# Side-chain swaps in a minibinder for antibiotic biosynthesis monooxygenase

The target is antibiotic biosynthesis monooxygenase from a Dehalococcoidia bacterium.

Target sequence: MFVATNKLRTKKGRGHELEERFQRRSGVEQQEGFLGFEMWKLENTFAHEEYLIVTRWESKKAHHLWTRSEAFRSAHSGPRPDFLEGHPEFGGYDVRAASAPKRSLSV

Starting binder: SKIEKLIKEIEKKLKKLKNPKVKKFLEKKFEDVKNGGSTDGLSEEAAGYNDSDDPEDQKLMFDIADLLDDLAEEIEEAKKQ

This is the structural model for those sequences.
């Protein structure tokens, strides 16, 4: 499993605008090998608001094909929003260990 | 060679690219890739520099990113020789 991260920063007080942008469908959910999406907000920041955009893929190749897709390009069309600060920082991770809850709520 | 053709095409498209922030980023990435650097996250990072609403320039940006991916792959294949 491969995990792609994109670290984004917003101007203080404007993080909700980034969150609203990610309410729109990008077509990533229909991509071959897509396993999940999460958006994480870093707590207790002062100078800006910071987010990690996390996507999970069956393989690094699956993520790569997504970045060359029309859905990706459509989702990244137009100018970067003015609420963003700095530039995105990409991370690519190979998952080496994982676990799941052992307990069910139906117990 | 495939590498030489890719380099020439990337150079040609970079000359057409108008957005100075995107151009500077992609020119740096081009030098990195020629020296064996990775293109991981290239398209996401390039899009993050684009502050222009010019469709031709945006197409050039993504076309250059794809060519840089191809160049990186060809250089990696050549190392296996």
């Amino acid at each position: 499993m491969f995990v792609a991260t994109n670290k984004l920063r917003t101007k203080k007080g404007r993080g909700h605008e980034l969150e609203e942008r990610f309410q729109r469908r990008s077509g990533v959910e229909q991509q071959e090998g897509f396993l999940g999406f999460e958006m994480w907000k870093l707590e207790n920041t002062f100078a800006h608001e910071e987010y990690l955009i996390v996507t999970r893929w069956e393989s690094k190749k699956a993520h790569h094909l997504w970045t060359r897709s029309e859905a990706f390009r459509s989702a990244h069309s137009g100018p970067r929003p003015d609420f963003l600060e700095g530039h995105p920082e990409f991370g690519g991770y190979d998952v080496r260990a994982a676990s799941a809850p052992k307990r069910s709520l139906s117990v | 060679s495939k590498i030489e053709k890719l380099i020439k095409e990337i150079e040609k498209k970079l000359k057409k690219l108008k957005n100075p922030k995107v151009k500077k980023f992609l020119e740096k990435k081009f030098e990195d890739v020629k020296n064996g650097g990775s293109t991981d996250g290239l398209s996401e990072e390039a899009a993050g520099y684009n502050d222009s609403d010019d469709p031709e320039d945006q197409k050039l940006m993504f076309d250059i990113a794809d060519l840089l991916d191809d160049l990186a792959e060809e250089i990696e294949e050549a190392k296996k020789q």

All structures and binding changes described here are computed predictions, not experimental observations.

## 1. What does A47I do in binder helix 3?

Prediction: Binding is essentially unchanged. Alanine already rests against target H76, and the larger isoleucine finds no additional partner. Binder D69 gains a hydrogen bond to target H64, with no clear benefit. The starting design remains the baseline, the best design so far, on which each mutant is built.

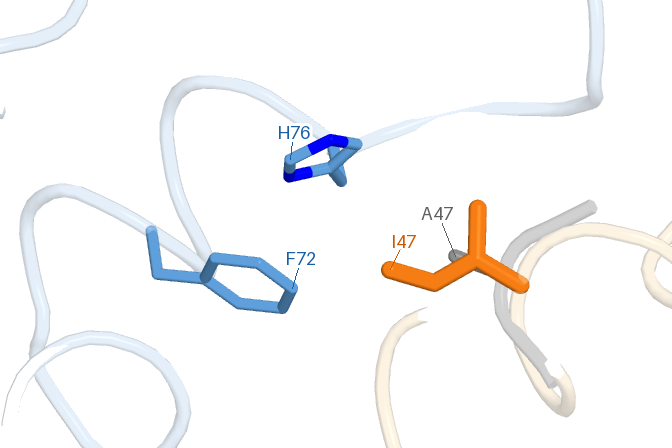
The A47I swap beside target F72 and H76, with the old side chain gray, the new one orange and target residues blue. The close-ups each come from a single predicted structure, whose polar contacts are dashed; the text goes by what most predictions agree on, which may be fewer bonds.

## 2. How does D51E fare in the binder loop after helix 3?

Prediction: The modelled interaction stays about as strong. Aspartate only grazes target P79, while the longer glutamate lies against target R80. The charges are complementary, but no salt bridge forms. The baseline keeps D51.

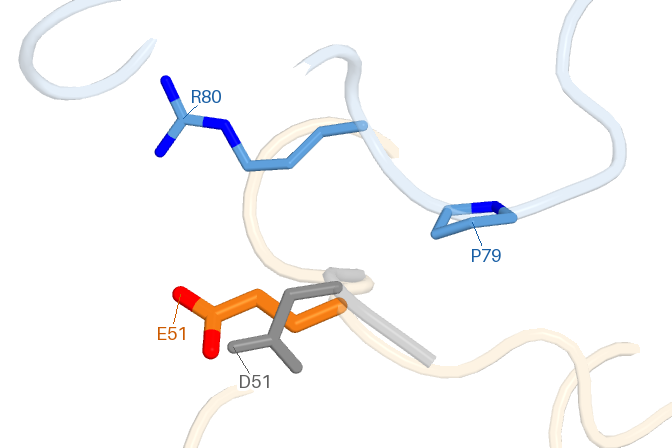
D51E with target P79 and R80.

## 3. What follows from S43K in binder helix 3?

Prediction: This mutant is predicted to bind better. Serine touches target F72. Lysine keeps that contact, lies along target T67 and hydrogen-bonds to its backbone, probably because its long chain carries an amino group to a partner serine cannot reach.

Elsewhere, binder F62 gains contact with target H76, and binder D63 forms a salt bridge with target R73. Binder E44 loses its hydrogen bond to target H63, and binder E45 leaves target F90. S43K joins the baseline.

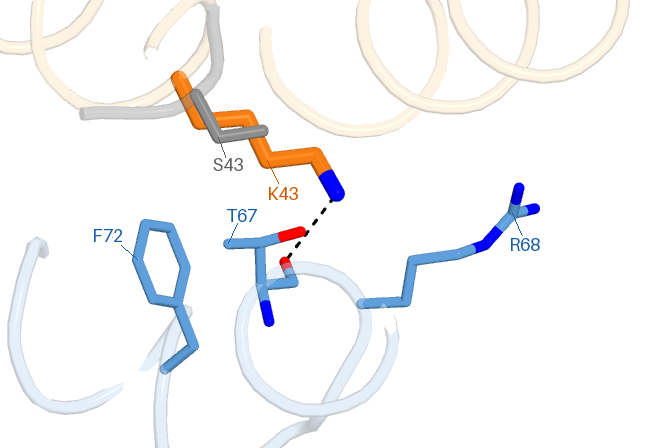
S43K with target T67, R68 and F72.

## 4. What is the effect of D63E in binder helix 4?

Prediction: The swap is computed to be unfavorable. Aspartate forms a salt bridge with target R73, which glutamate hardly touches. The charge is the same, so the extra methylene probably misplaces the carboxylate. New contacts, including a salt bridge from binder D69 to target R68, do not compensate. D63 stays.

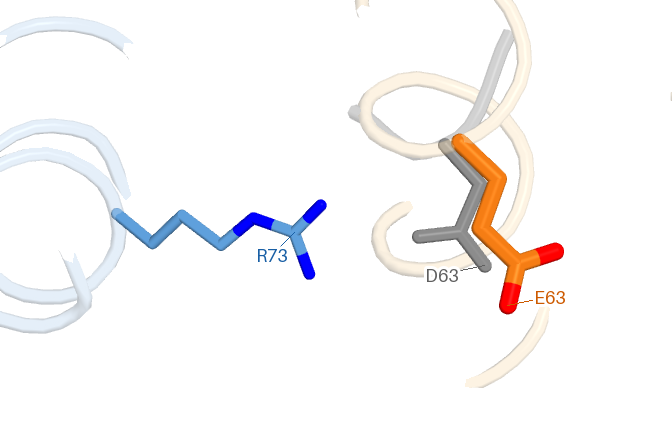
D63E with target R73.

## 5. How does D40E compare, in the binder loop before helix 3?

Prediction: Binding is about the same. Both acids form a salt bridge with target K60 and sit against target F90. A loop facing a flexible lysine can plausibly accommodate either length. The baseline retains D40.

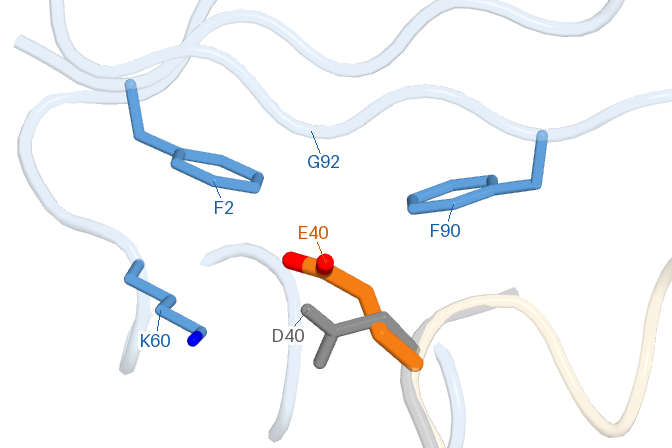
D40E with target F2, K60, F90 and G92.

## 6. What happens with N50S in the binder loop after helix 3?

Prediction: The mutant is neither a better nor a poorer predicted binder. Asparagine hydrogen-bonds to the backbone of target G78, and its own backbone pairs with that of target R80. Serine loses these bonds, and binder D66 loses its salt bridge to target R68. New packing of binder E45 on target F90 and binder Q58 on target S77 may offset this. N50 is kept.

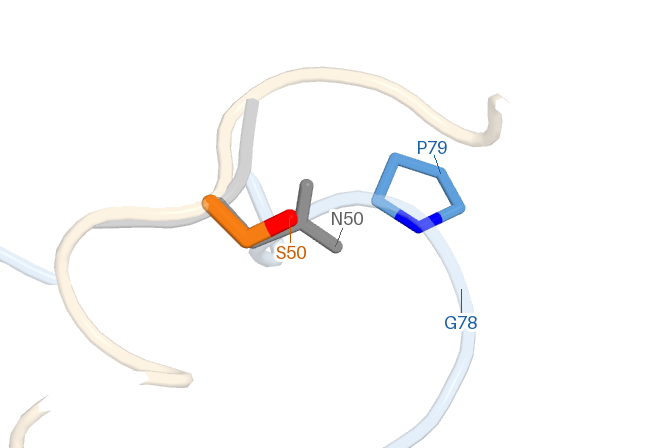
N50S with target G78 and P79.

## 7. What does F62S do in binder helix 4?

Prediction: The modelled interaction gets weaker. The phenylalanine ring lies against target F72, R73 and H76, whereas serine merely brushes R73. Those aromatic and guanidinium groups offer flat surfaces that a small polar side chain probably cannot cover. F62 remains in the baseline.

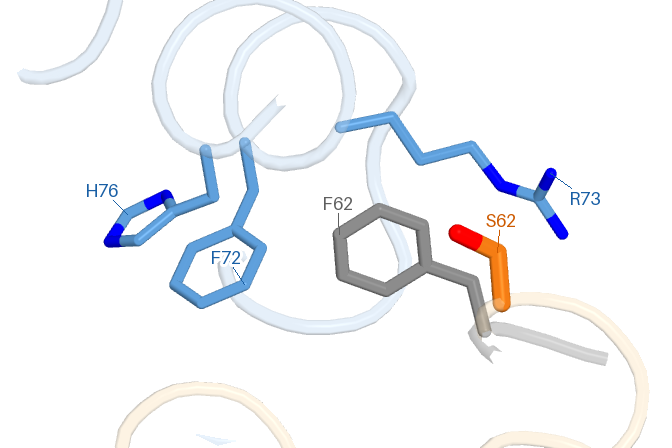
F62S with target F72, R73 and H76.

## 8. How does D66A fare in binder helix 4?

Prediction: This mutant is predicted to bind far worse. Aspartate nestles against target R68 and forms salt bridges with both R68 and R73; alanine makes no lasting contact. Binder K43 also loses its bond to the target T67 backbone, although binder E44 regains its bond to target H63. The likely cost is losing a negative charge shared by neighboring arginines. D66 stays.

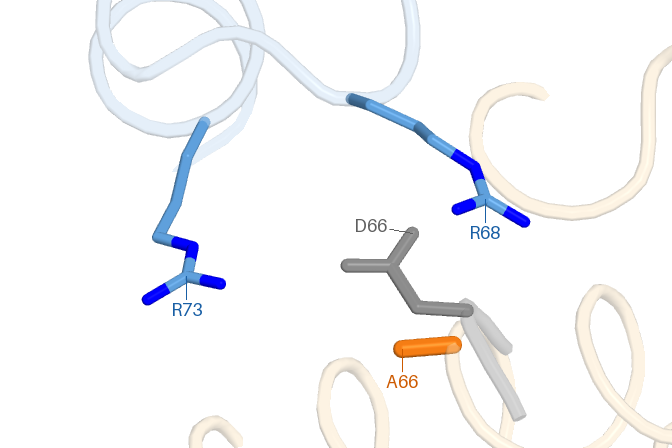
D66A with target R68 and R73.

## 9. What follows from K59D in binder helix 4?

Prediction: Binding shows no clear change. Lysine hardly touches target R73, and aspartate forms a salt bridge with it. However, binder G48 loses its backbone hydrogen bond to target R80. That may cancel the gain, or R73 may have little need of another acid beside binder D63 and D66. The baseline keeps K59.

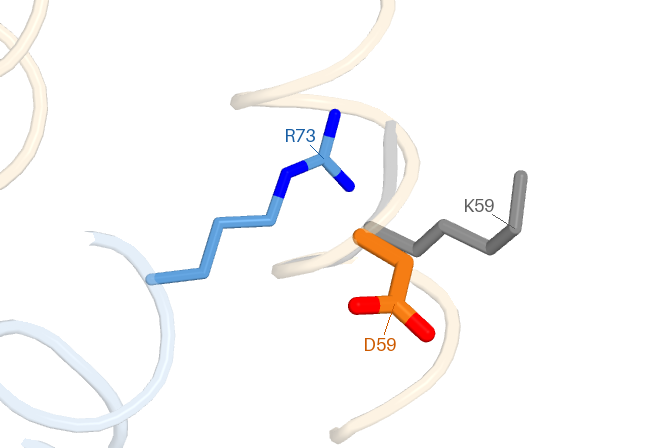
K59D with target R73.

## 10. What is the effect of D66Y in binder helix 4?

Prediction: The mutant is a poorer predicted binder. Tyrosine still leans on target R68 but cannot make aspartate's salt bridges to R68 and R73. Binder K43 shifts its hydrogen bond from the backbone of target T67 to the side chain, and binder E44 and E45 regain their earlier contacts. The remaining packing may explain why tyrosine costs less than alanine, but both results point to a need for charge. D66 is retained.

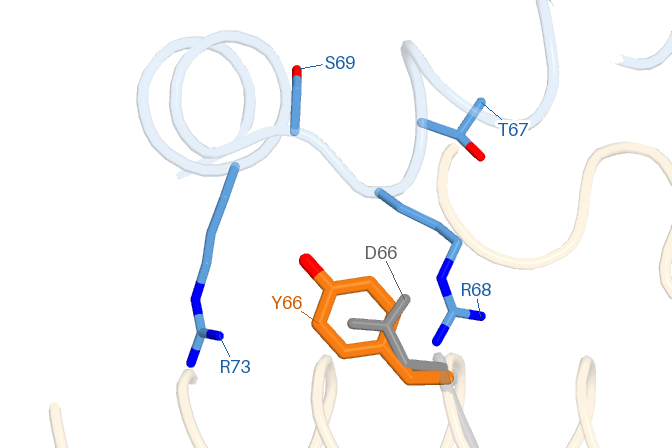
D66Y with target T67, R68, S69 and R73.

## 11. What happens with G48F in binder helix 3?

Prediction: The modelled interaction gets stronger. Glycine offers only a backbone hydrogen bond to target R80. Phenylalanine preserves it and spreads its ring across target R80, E85, G86, H87 and P88, apparently covering loop surface that glycine leaves bare.

Binder Y49 also gains a hydrogen bond to target H87. Binder D40 loses its salt bridge to target K60, and binder K43 no longer packs against target T67. The baseline now carries S43K+G48F.

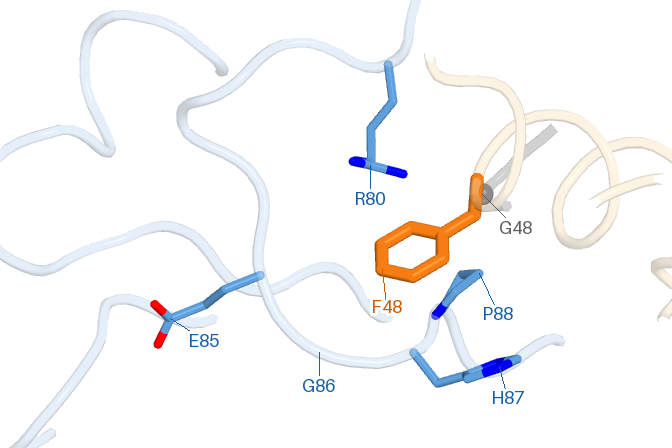
G48F with target R80, E85, G86, H87 and P88.

## 12. How does A47W fare in binder helix 3?

Prediction: Binding is reduced. In this baseline, alanine only skims target H76 and R80. Tryptophan presses against target R21, H76, R80 and P81 and hydrogen-bonds to the backbones of H76 and G78, while binder K43 and Q58 also gain contacts. These additions do not explain the decline. Since isoleucine was tolerated earlier, the much larger ring may introduce strain. A47 stays.

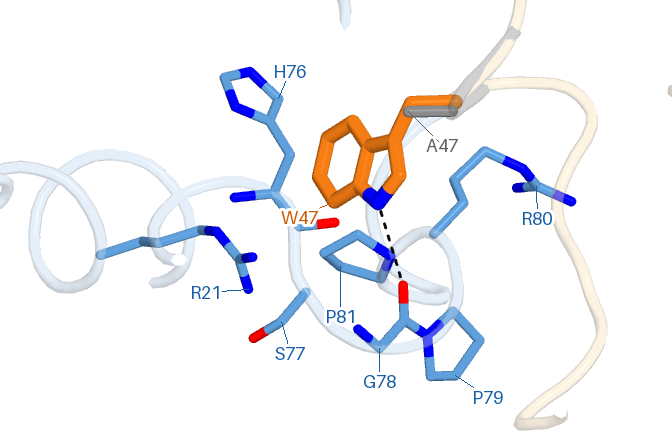
A47W with target R21, H76, S77, G78, P79, R80 and P81.

## 13. What does F62W do in binder helix 4?

Prediction: The swap is computed to be unfavorable. Phenylalanine now touches target R73 and H76, and tryptophan adds F72. Binder D40 and K43 recover contacts, but binder N50 loses its bonds to the target G78 and R80 backbones, and binder Y49 loses its bond to target H87. The bigger ring may unsettle this part of the interface. With serine also poorer, phenylalanine looks like the right size, and it is kept.

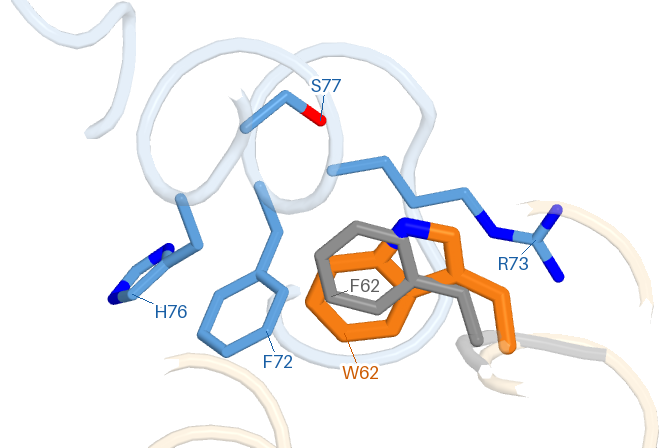
F62W with target F72, R73, H76 and S77.

## 14. What follows from D63S in binder helix 4?

Prediction: The modelled interaction gets much weaker. Neutral serine barely reaches target R73, so aspartate's salt bridge disappears, and added contacts from binder K43 and D66 do not make up for it. Taken with D63E, this suggests that the position needs both negative charge and aspartate's geometry. The baseline keeps D63.

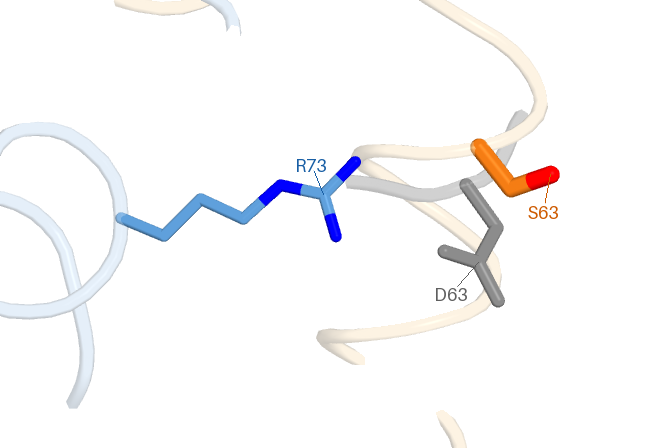
D63S with target R73.

## 15. What is the effect of K43S in binder helix 3?

Prediction: Restoring serine gives a far poorer predicted binder. Contact with target F72 survives, but the hydrogen bond to the target T67 backbone goes. Binder F62 trades target H76 for F72, while binder D40 and A47 regain contacts. Lysine sits near the like charge of target R68, yet its reach appears to outweigh any repulsion. K43 stays.

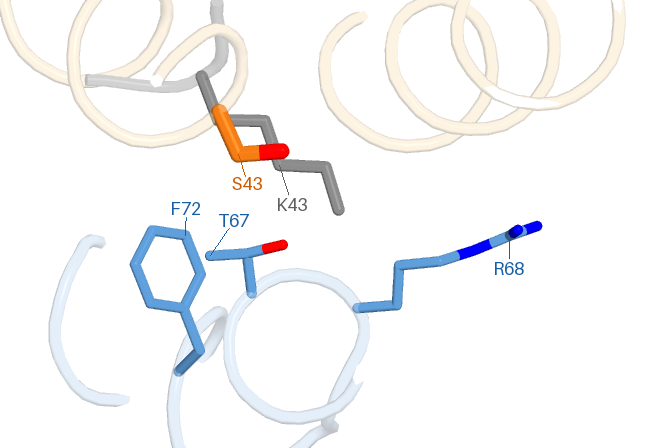
K43S with target T67, R68 and F72.

## 16. How does G41M fare in the binder loop before helix 3?

Prediction: This mutant is predicted to bind worse. Glycine scarcely touches target F90, while methionine settles against target A4, F90 and G91. Binder D40 regains target K60 but leaves F90, binder F48 leaves target G86, and binder K43 moves its bond from the backbone to the side chain of target T67. Methionine may displace its neighbors, or the loop may need glycine's flexibility. G41 is retained.

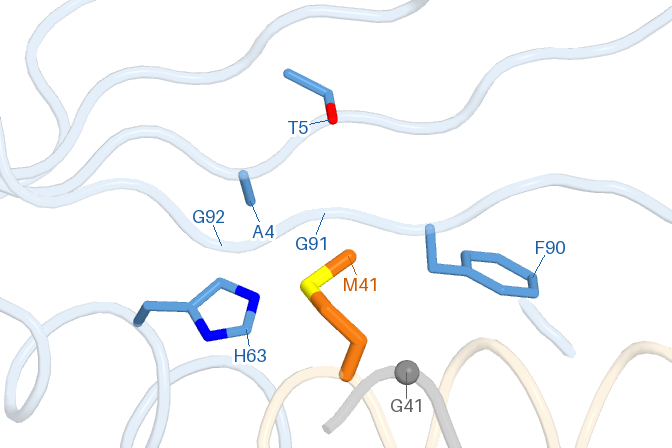
G41M with target A4, T5, H63, F90, G91 and G92.

## 17. What happens with S52D in the binder loop after helix 3?

Prediction: Binding is improved. Serine grazes target G78 and P79, and aspartate only grazes P79, so direct contact does not explain the gain. Binder E44 now hydrogen-bonds to target N6 and packs against P88, and binder F48 reaches target L84. Binder Y49 lets go of target H87, and binder N50 loses its bond to the target G78 backbone. Aspartate may adjust the loop or complement the target's nearby positive charge. S52D joins the baseline.

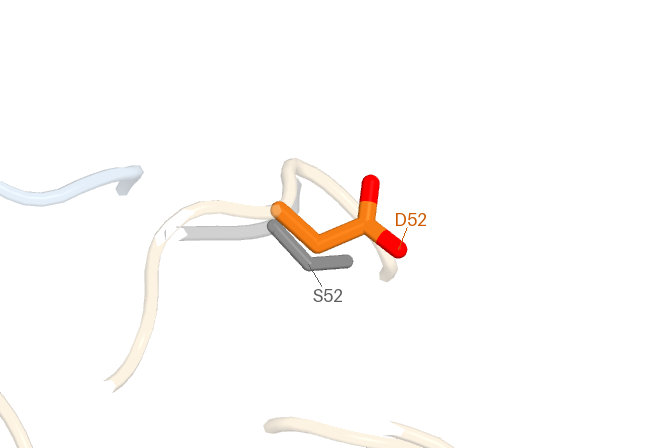
S52D, with no target residue close enough to be drawn.

## What the predictions favor

The best design carries S43K+G48F+S52D. It is predicted to bind far better than the start, with a confidently modelled interface.

Final binder: SKIEKLIKEIEKKLKKLKNPKVKKFLEKKFEDVKNGGSTDGLKEEAAFYNDDDDPEDQKLMFDIADLLDDLAEEIEEAKKQ

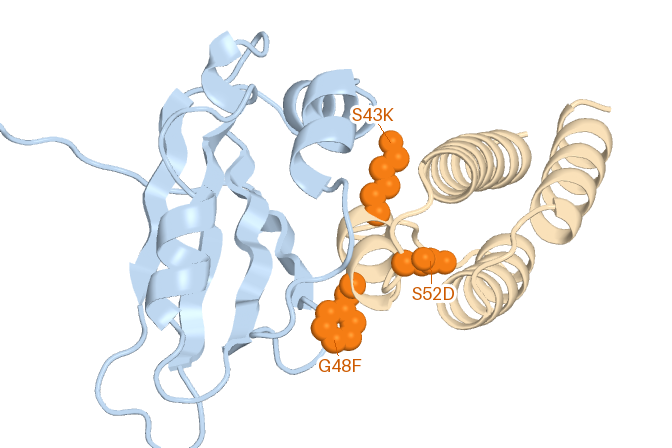
The whole final complex, with the target pale blue, the binder pale orange and side chains that differ from the start as orange spheres.

The predictions favor an acidic face on binder helix 4 opposite target R68 and R73. Aspartate is preferred at binder 63 and 66, and binder D69 and D70 add salt bridges to target R68. Another acid at binder 59 brings no clear gain.

They favor phenylalanine at binder 62, against target R73 and H76, and at binder 48, across target R80 and the L84 to P88 loop. Binder 43 does best with lysine, which is long enough to hydrogen-bond to the target T67 backbone. Aspartate is preferred at binder 52, probably for an indirect reason. Binder 40, 50 and 51 tolerate the modest swaps tried.

The predictions argue against removing the charge at binder 63 or 66, lengthening D63 or shortening K43. They also disfavor serine or tryptophan at binder 62, tryptophan at 47 and methionine at 41, even though those bulky residues touch more of the target.